Scientist: The binder covers a patch of hydroxymyristoyl-ACP dehydratase where a largely hydrophobic helix face meets a strand carrying arginines.

The target: MPATHSPPRARHCAGAQVPAGHPCLAGHFPGNPVVPAVVLLERVLDALHAWRGPQWRLHRIVAAKFVSALRPDERFDIELTMDGTRLDFRCQSDGRLLAHGSWEVAQ

The starting antibody Fv: VH: EVQLVESGGNLVQPGGSLRLSCEVSGFDWELYLFSWVRQAPGQGLEWLSIILEDGKKYYAESVKDRFTISRPDSKNTLYLQMNSLRAEDTGTYFCARILKIGYYIDVVWGQGTTVTVSS VL: DIQMTQSPSSLSASVGDRVTITCQASQDIDDYLNWYQQKPGKAPKLLIYGADSLATGVSSKFSGSGSGTHFTLTISSLQPEDIATYYCQQSLSDRWSFGGGTKVEIK

Here is the predicted structure of the unmutated complex.
Amino acid sequence: MPATHSPPRARHCAGAQVPAGHPCLAGHFPGNPVVPAVVLLERVLDALHAWRGPQWRLHRIVAAKFVSALRPDERFDIELTMDGTRLDFRCQSDGRLLAHGSWEVAQ
Amino acid sequence: EVQLVESGGNLVQPGGSLRLSCEVSGFDWELYLFSWVRQAPGQGLEWLSIILEDGKKYYAESVKDRFTISRPDSKNTLYLQMNSLRAEDTGTYFCARILKIGYYIDVVWGQGTTVTVSS
Amino acid sequence: DIQMTQSPSSLSASVGDRVTITCQASQDIDDYLNWYQQKPGKAPKLLIYGADSLATGVSSKFSGSGSGTHFTLTISSLQPEDIATYYCQQSLSDRWSFGGGTKVEIK
Repeated sequence: MPATHSPPRARHCAGAQVPAGHPCLAGHFPGNPVVPAVVLLERVLDALHAWRGPQWRLHRIVAAKFVSALRPDERFDIELTMDGTRLDFRCQSDGRLLAHGSWEVAQ
Repeated sequence: EVQLVESGGNLVQPGGSLRLSCEVSGFDWELYLFSWVRQAPGQGLEWLSIILEDGKKYYAESVKDRFTISRPDSKNTLYLQMNSLRAEDTGTYFCARILKIGYYIDVVWGQGTTVTVSS
Repeated sequence: DIQMTQSPSSLSASVGDRVTITCQASQDIDDYLNWYQQKPGKAPKLLIYGADSLATGVSSKFSGSGSGTHFTLTISSLQPEDIATYYCQQSLSDRWSFGGGTKVEIK
């Protein structure tokens, strides 16, 4: 446990969803639409830019793991934790983990 | 470490057909776009086709209606079916695996396979 | 389709020279501009993505700049290992396009 004098790591939470009418869904399993993994990552990138500004850019994907599928109109939360140039993210829908990973980011 | 290995390049006559394969190692194939790019001897790079993560396909006008890109769900293999081949289709064909998140791009290239279209 | 015009088509410079290559897009592509290096008999190698961001493992001797329609690649100090053909490529459209290439040689 860090000392009580240490500041906590920077953290940000944002809500997101992909609507049922989104163009990515038509070709991603007709009759059983699921949100493609890359669309989740685009929402993570959007959340980073909203939080820290567009000058913070994705440099490298260190890790990304996709645990469960996101359904259209399903709300989810994006938790970002930043320590220097390391960005950790978690995407959850009502406690169900969708994805998590780490990016290297740069100004 | 991801590797892309093209195969199927050969000598064919004009009007003939050829199928190129690109074998891709790795687990998260649904994250990636895949593309074919060719290079005629002594010439620059020419984009030919791309298949998106949702299965949408786009083609350069020069190969539209003659070439078909595909990626069967049950395989880690990308294909380029080439029909009605012409002499100007001669060149080295590269496959590429692309991760694109907005402006961010990471591209892994194969080593290329050579196609010669000649009488 | 988006046309990419690259200049010069070839150049020759001395070891240690600063080299600048330019690329112009037929329409606004924001910062969706990438630079590749290709040595004879080899596959292309990504150098710069998003107009100005170094790809992983690429030397900081390479730098990119520009947005909209006009872009540059700079090699800060040309060395023999930099003899190659350099290509710009736009990724705004799913229908990619490459510039015609710039062959760089040592005098």

Colleague: All structures and binding effects here are computed predictions, not laboratory measurements. Numbering is sequential along each chain. Binder residues are marked VH or VL; unmarked residues are the target's.

Scientist: VL Tyr49 hydrogen-bonds to the Leu58 backbone, and VL Asp52 salt-bridges Arg57. How does the mutant with VL Tyr49Trp and Asp52Phe bind?

Colleague: Far more weakly than the start, by prediction, with no reliable placement. Losing both polar anchors may explain it.

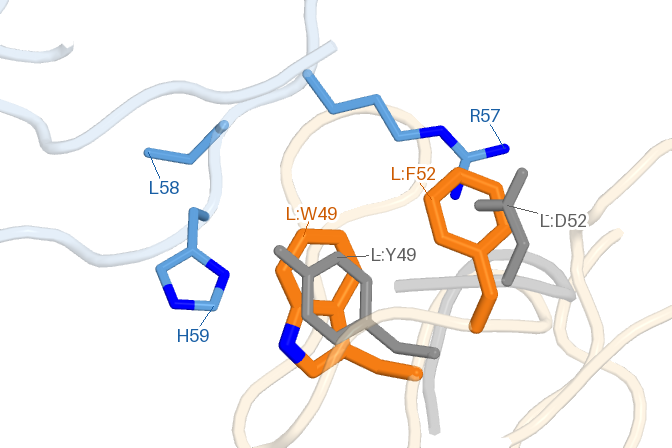
VL Tyr49Trp and Asp52Phe near Arg57 and Leu58, with old side chains gray, new ones orange and target residues blue. Here and below, any dashes link polar atoms that lie close in one sampled model; a bond that most other predictions lack is treated as absent in the text.

Scientist: VH Ile101 contacts Leu41, Glu42, Leu45, Leu58 and Ile61; VH Tyr104 lies along Leu58 to Ile61; VL Thr56 meets Arg60. How do VH Ile101Met and Tyr104Met with VL Thr56Gln affect recognition?

Colleague: Predicted recognition suffers greatly, and no dependable complex emerges. Flexible methionines may fit this surface poorly.

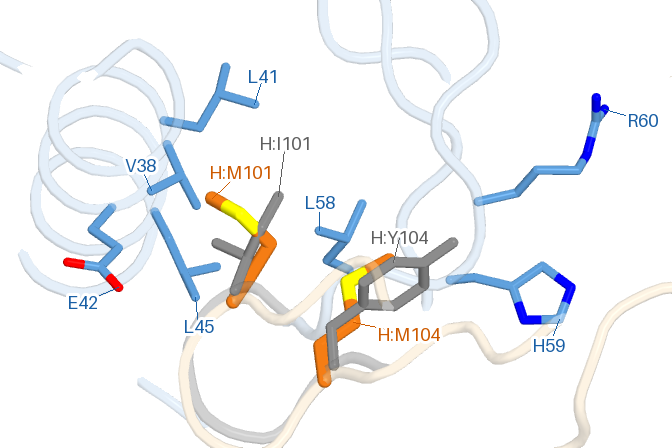
VH Ile101Met and Tyr104Met overlaid on the earlier pose, near Leu41 and Leu58.

Scientist: Should VH Tyr104Phe, on that strand, and VL Asp94Arg, which has no stable contact, leave binding intact?

Colleague: Intact, in the model, so the start stays. Phenylalanine keeps the same neighbours, suggesting the hydroxyl is dispensable, though VL Thr56 loses Arg60.

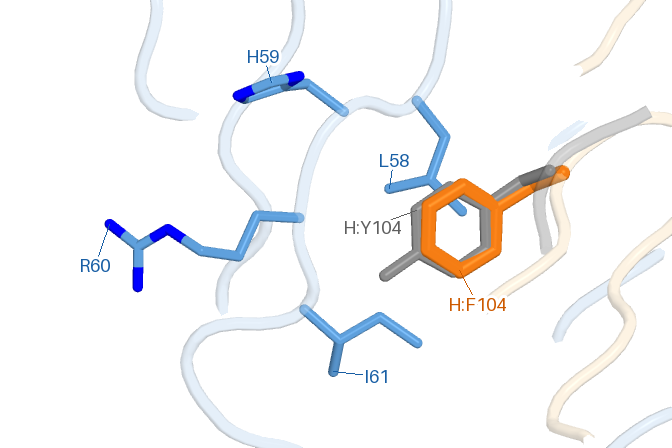
VH Tyr104Phe beside Leu58 to Ile61.

Scientist: VH Asp54 grazes Cys24, Gly27 and His28. Would VH Asp54Gln with Tyr104Phe bind more strongly or weakly?

Colleague: More strongly, by prediction, and both edits carry forward. Glutamine rests against His28 and Pro36, perhaps through its longer reach. Phenylalanine holds Leu58 and His59, while VH Leu31 loses Ala37.

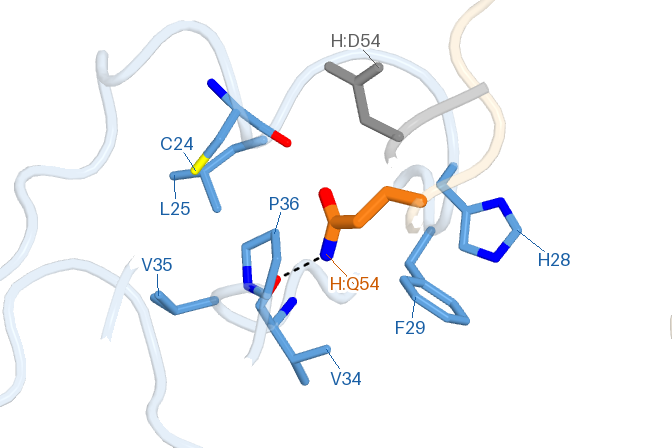
VH Asp54Gln near His28 and Pro36.

Scientist: VH Ile101 sits between helix and strand, and VL Asp31 salt-bridges Arg57. What do VH Ile101Leu and VL Asp31Glu mean for complex formation?

Colleague: It is predicted to be strongly disfavoured, with no settled pose. Both edits preserve chemistry, so branching or length probably matters.

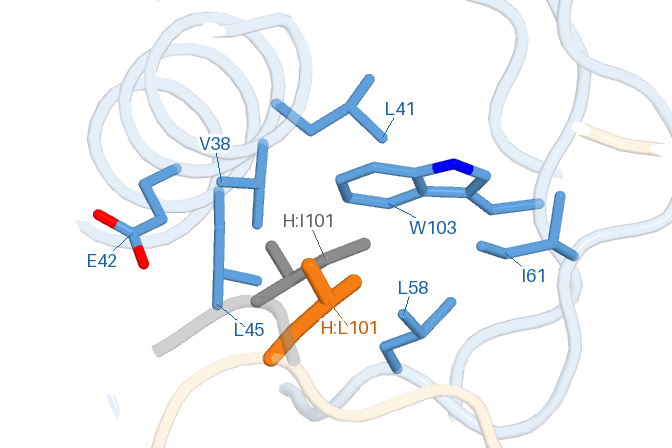
VH Ile101Leu near Leu41, Leu45 and Leu58.

Scientist: VH Glu30 has no lasting contact, VH Glu53 touches Pro36, and VL Ser53 hydrogen-bonds to Arg57. What do VH Glu30Met and Glu53Pro with VL Ser53Leu do?

Colleague: They tighten the predicted interaction, and all are kept. Methionine contacts Phe29 and Pro36, and its backbone hydrogen-bonds to those of Ala37 and Val38. Proline brushes Pro36 and Val38, leucine lies against Arg57 and His59, and VL Tyr49 gains a bond to the His59 backbone. Replacing two acids plausibly suits the nonpolar patch around Pro36.

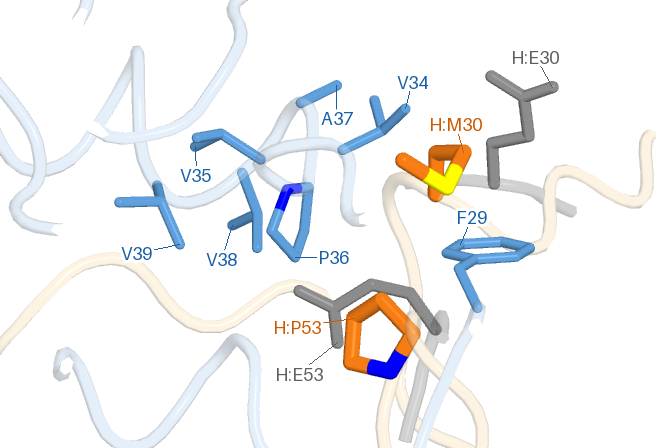
VH Glu30Met and Glu53Pro near Phe29, Pro36 and Val38.

Scientist: VH Leu31 touches Val38 and Phe66, while VL Asp52 and Leu53 engage Arg57. How does a mutant with VH Leu31Lys plus VL Asp52Lys and Leu53Tyr bind?

Colleague: Far more weakly than the best design so far, by prediction. The pose changes, neither lysine holds a contact, and tyrosine meets His5. Positive charge probably suits neither the hydrophobic patch nor Arg57.

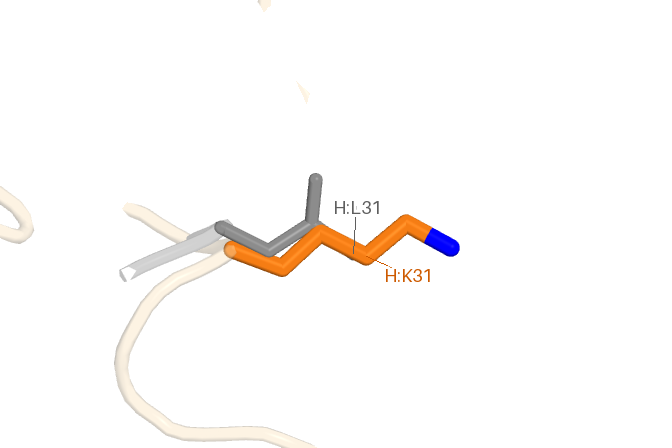
VH Leu31Lys, with the earlier binder overlaid on the mutant's pose.

Scientist: VH Gly102 grazes Leu45. VH Tyr103 contacts Leu45 and Arg57 and hydrogen-bonds to His49 and the Leu58 backbone; VL Tyr49 bonds to the strand backbone. How do VH Gly102Trp and Tyr103Met with VL Tyr49Phe affect recognition?

Colleague: Modelled recognition suffers badly. In a different pose, tryptophan meets Val38 and Ile61, methionine Arg60, and phenylalanine Val62. Added bulk and lost hydroxyls may dislodge the binder.

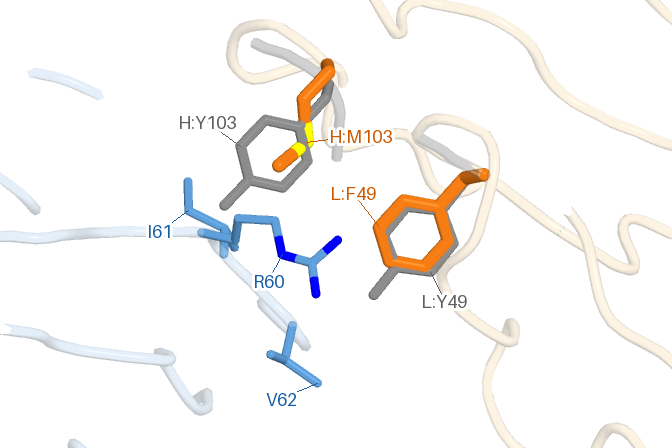
VH Tyr103Met and VL Tyr49Phe near Arg60 and Val62, with the earlier binder overlaid.

Scientist: VH Pro53 skims Pro36 and Val38, and VH Gly55 skims His28. Should VH Pro53Met and Gly55His change binding?

Colleague: Much for the worse, the model predicts, leaving no trustworthy pose. Proline and glycine may shape this CDR-H2 turn.

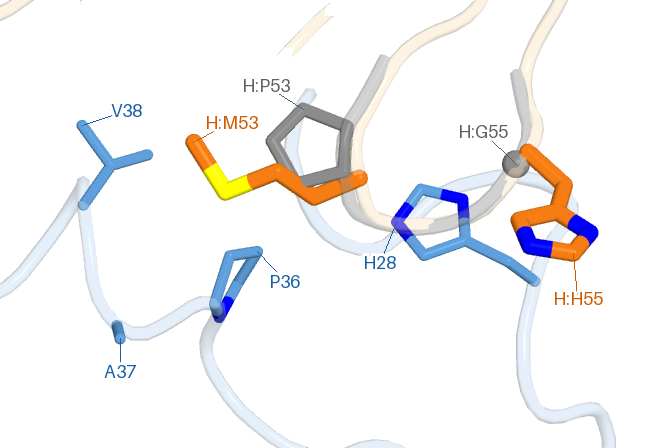
VH Pro53Met and Gly55His overlaid on the earlier pose, near His28 and Pro36.

Scientist: Take VH Gly102Ser, beside Leu45, and VL Tyr49Arg, where tyrosine bonds to the Leu58 and His59 backbones. Stronger or weaker?

Colleague: Neither; predicted binding is comparable, and the edits are not kept. Serine still grazes Leu45, and arginine retains the His59 bond, which may suffice, although VH Tyr103 loses His49.

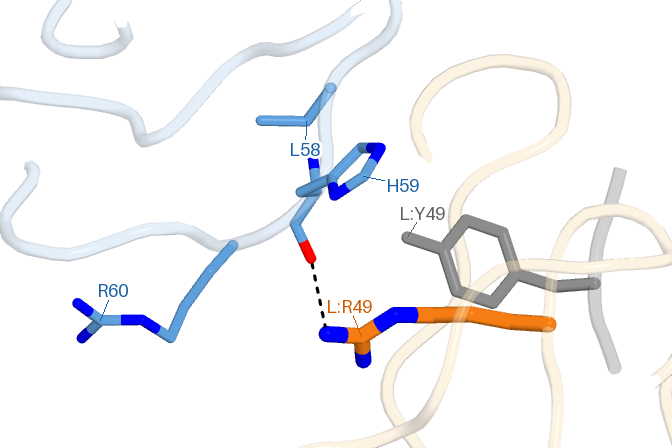
VL Tyr49Arg near Leu58 and His59.

Scientist: VH Lys56 brushes His28, VH Phe104 covers Leu58, His59 and Ile61, and VL Leu53 touches Arg57 and His59. Predict complex formation with VH Lys56Gly and Phe104Lys plus VL Leu53Gln.

Colleague: It is predicted to be heavily disfavoured, without a credible placement. Putting charge against hydrophobic strand residues is one possible cause.

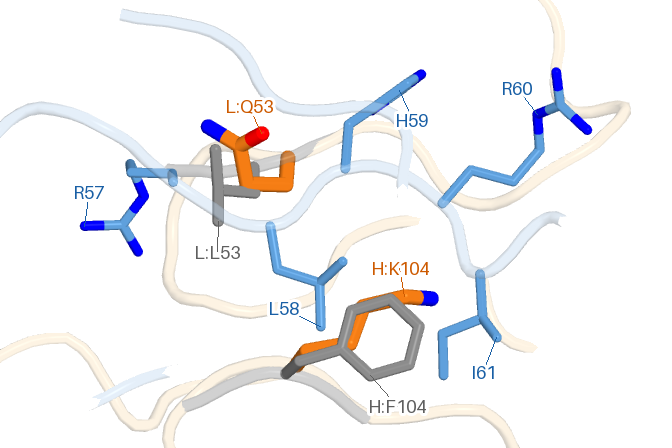
VH Phe104Lys and VL Leu53Gln beside Arg57 to Ile61.

Scientist: What do VL Tyr49His and Leu53Asn do, replacing those backbone bonds and the leucine's contacts with Arg57 and His59?

Colleague: Nothing notable; the predicted interaction holds, and neither is kept. Histidine only skims the strand, but asparagine hydrogen-bonds to His59 and the Leu58 and His59 backbones, perhaps compensating. The VL Asp52 salt bridge and VH Tyr103's bond to His49 disappear.

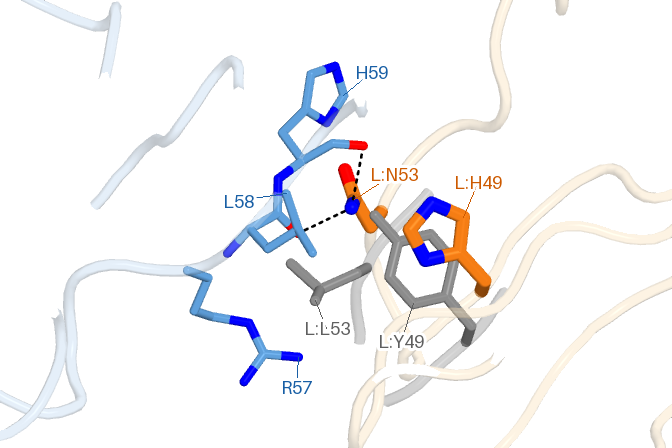
VL Tyr49His and Leu53Asn near Leu58 and His59.

Scientist: VH Tyr103 spans helix and strand, and VL Asp52 pairs with Arg57. How does the mutant with VH Tyr103Lys and VL Asp52Ser bind?

Colleague: More weakly, by prediction. Neither new residue holds a contact, and the pose shifts, possibly for want of the aromatic anchor. VL Tyr49 gains Arg57 and VL Thr56 gains His59, but VH contacts with Pro36, Val38 and Ile61 are lost.

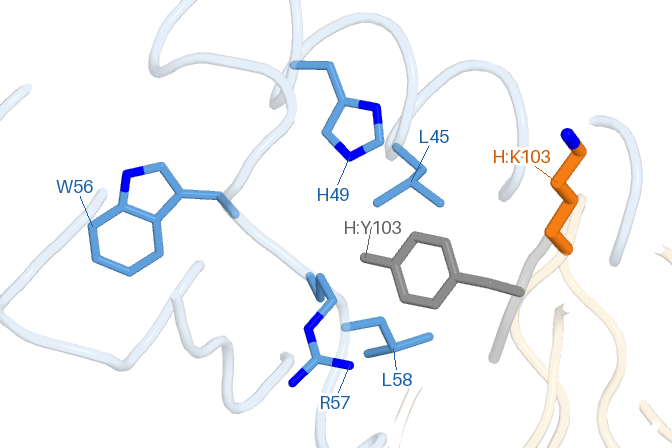
VH Tyr103Lys near Leu45, His49 and Arg57.

Scientist: VH Ile101 now touches Leu41, Glu42, Leu45, Leu58 and Trp103; VL Trp96 has no regular target partner. How do VH Ile101Val and VL Trp96Tyr affect recognition?

Colleague: Predicted recognition improves, and both carry forward. Valine keeps all those neighbours except Trp103, perhaps because it shares isoleucine's beta branching. Tyrosine makes no stable contact, so the contacts don't explain the gain.

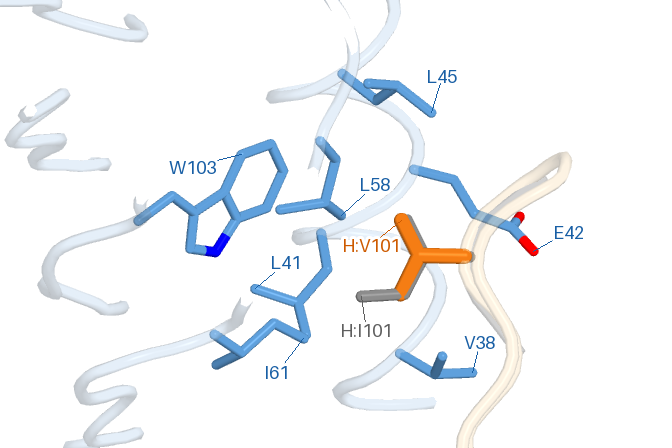
VH Ile101Val near Leu41, Leu45 and Trp103.

Scientist: VH Met30 holds the Pro36 patch, VH Tyr103 the helix and strand, and VL Leu53 touches Arg57. Should VH Met30Glu and Tyr103Thr with VL Leu53Asp leave binding intact?

Colleague: Expect a large change for the worse. Glutamate merely grazes Pro36 to Val38, and threonine holds nothing. Aspartate salt-bridges Arg57, apparently too little to replace the lost packing.

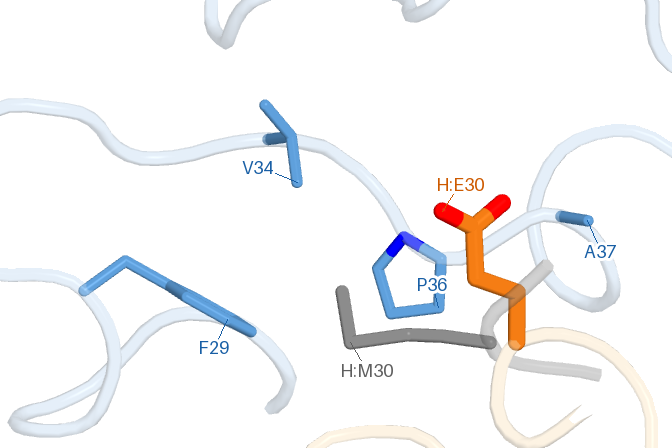
VH Met30Glu near Phe29 and Pro36.

Scientist: VH Val101 and Tyr103 both contact Leu45 and Leu58. Would VH Val101Met and Tyr103Glu give a stronger or weaker binder?

Colleague: Far weaker, as modelled. Methionine touches Leu41, Leu58 and Ile61, and glutamate salt-bridges Arg57. Neither covers Leu45, which may contribute.

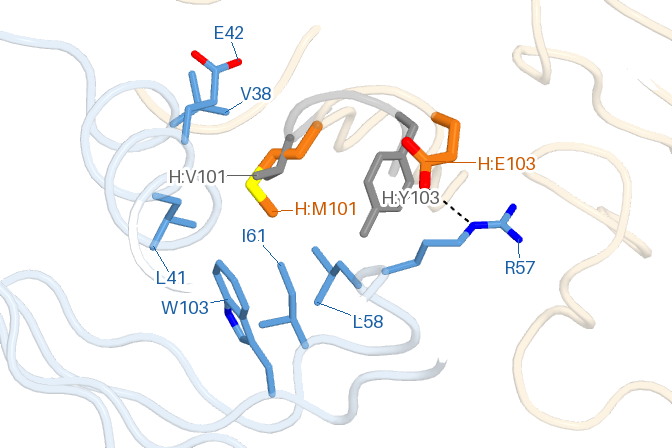
VH Val101Met and Tyr103Glu near Leu41, Arg57 and Leu58.

Scientist: VH Pro53 brushes Pro36 and Val38, VH Leu99 contacts Ile61, and VL Asp52 pairs with Arg57. Predict complex formation with VH Pro53Ser and Leu99Pro plus VL Asp52Asn.

Colleague: It is predicted to be strongly disfavoured, with no convincing pose. Removing one proline and adding another may distort both VH loops.

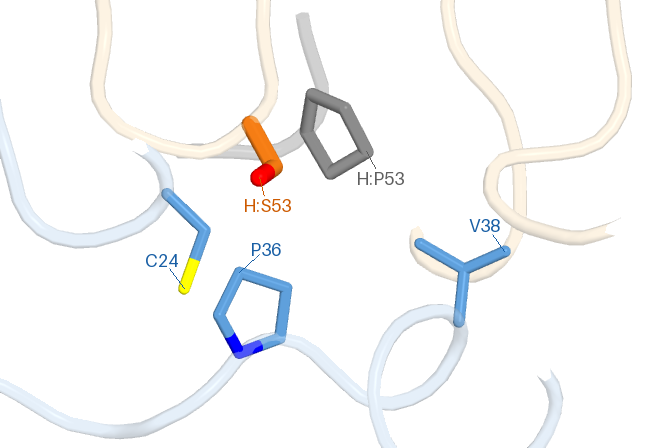
VH Pro53Ser overlaid on the earlier pose, near Pro36 and Val38.

Scientist: VH Gln54 now touches Cys24, VL Asp30 has no consistent contact, and VL Asp52 still pairs with Arg57. What do VH Gln54Gly with VL Asp30Ser and Asp52Asn do?

Colleague: They tighten the predicted interaction, and all are kept. Glycine's backbone hydrogen-bonds to that of His28, perhaps helped by its flexibility. Asparagine hydrogen-bonds to Arg57, suggesting that charge is optional there. No single edit can be credited.

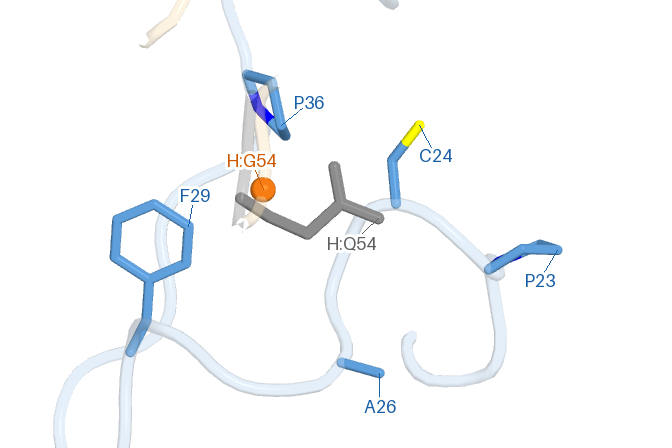
VH Gln54Gly near Cys24, Ala26 and Phe29.

Scientist: Which design is best overall?

Colleague: That mutant, which has a confidently modelled interface and is predicted to bind far better than the start: VH: EVQLVESGGNLVQPGGSLRLSCEVSGFDWMLYLFSWVRQAPGQGLEWLSIILPGGKKYYAESVKDRFTISRPDSKNTLYLQMNSLRAEDTGTYFCARILKVGYFIDVVWGQGTTVTVSS VL: DIQMTQSPSSLSASVGDRVTITCQASQDISDYLNWYQQKPGKAPKLLIYGANLLATGVSSKFSGSGSGTHFTLTISSLQPEDIATYYCQQSLSDRYSFGGGTKVEIK

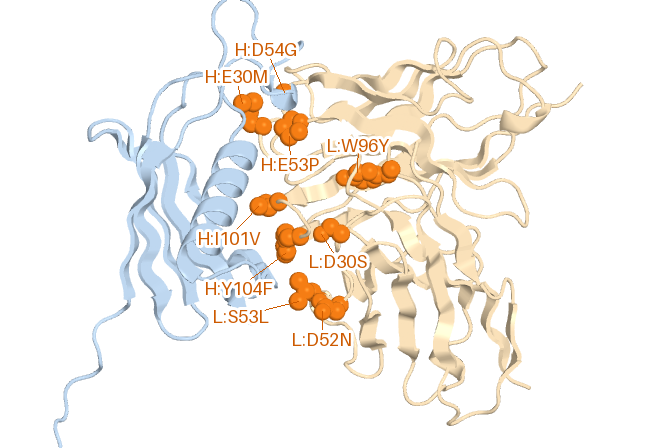
The final complex, with the target pale blue, the binder pale orange and changed side chains as orange spheres.

Scientist: What does this target want from a binder?

Colleague: The predictions favour a hydrophobic CDR-H3 across helix and strand: VH Leu99 on Ile61, a beta-branched residue at VH 101, tyrosine at VH 103 and an aromatic ring at VH 104. Around Phe29, Pro36, Val38 and Phe66, they favour nonpolar VH Met30, Leu31 and Pro53, with backbone hydrogen bonds from VH Met30 and Gly54. Arg57 suits polar partners such as VL Asp31 and Asn52, and the neighbouring strand backbone suits a hydrogen bond from VL 49 or VL 53.

Because the edits come in groups, the warnings are inferences. The predictions argue against charge at VH 30, 31, 103 or 104, leucine or methionine at VH 101, losing VH Pro53, and trading aromatic packing for another salt bridge.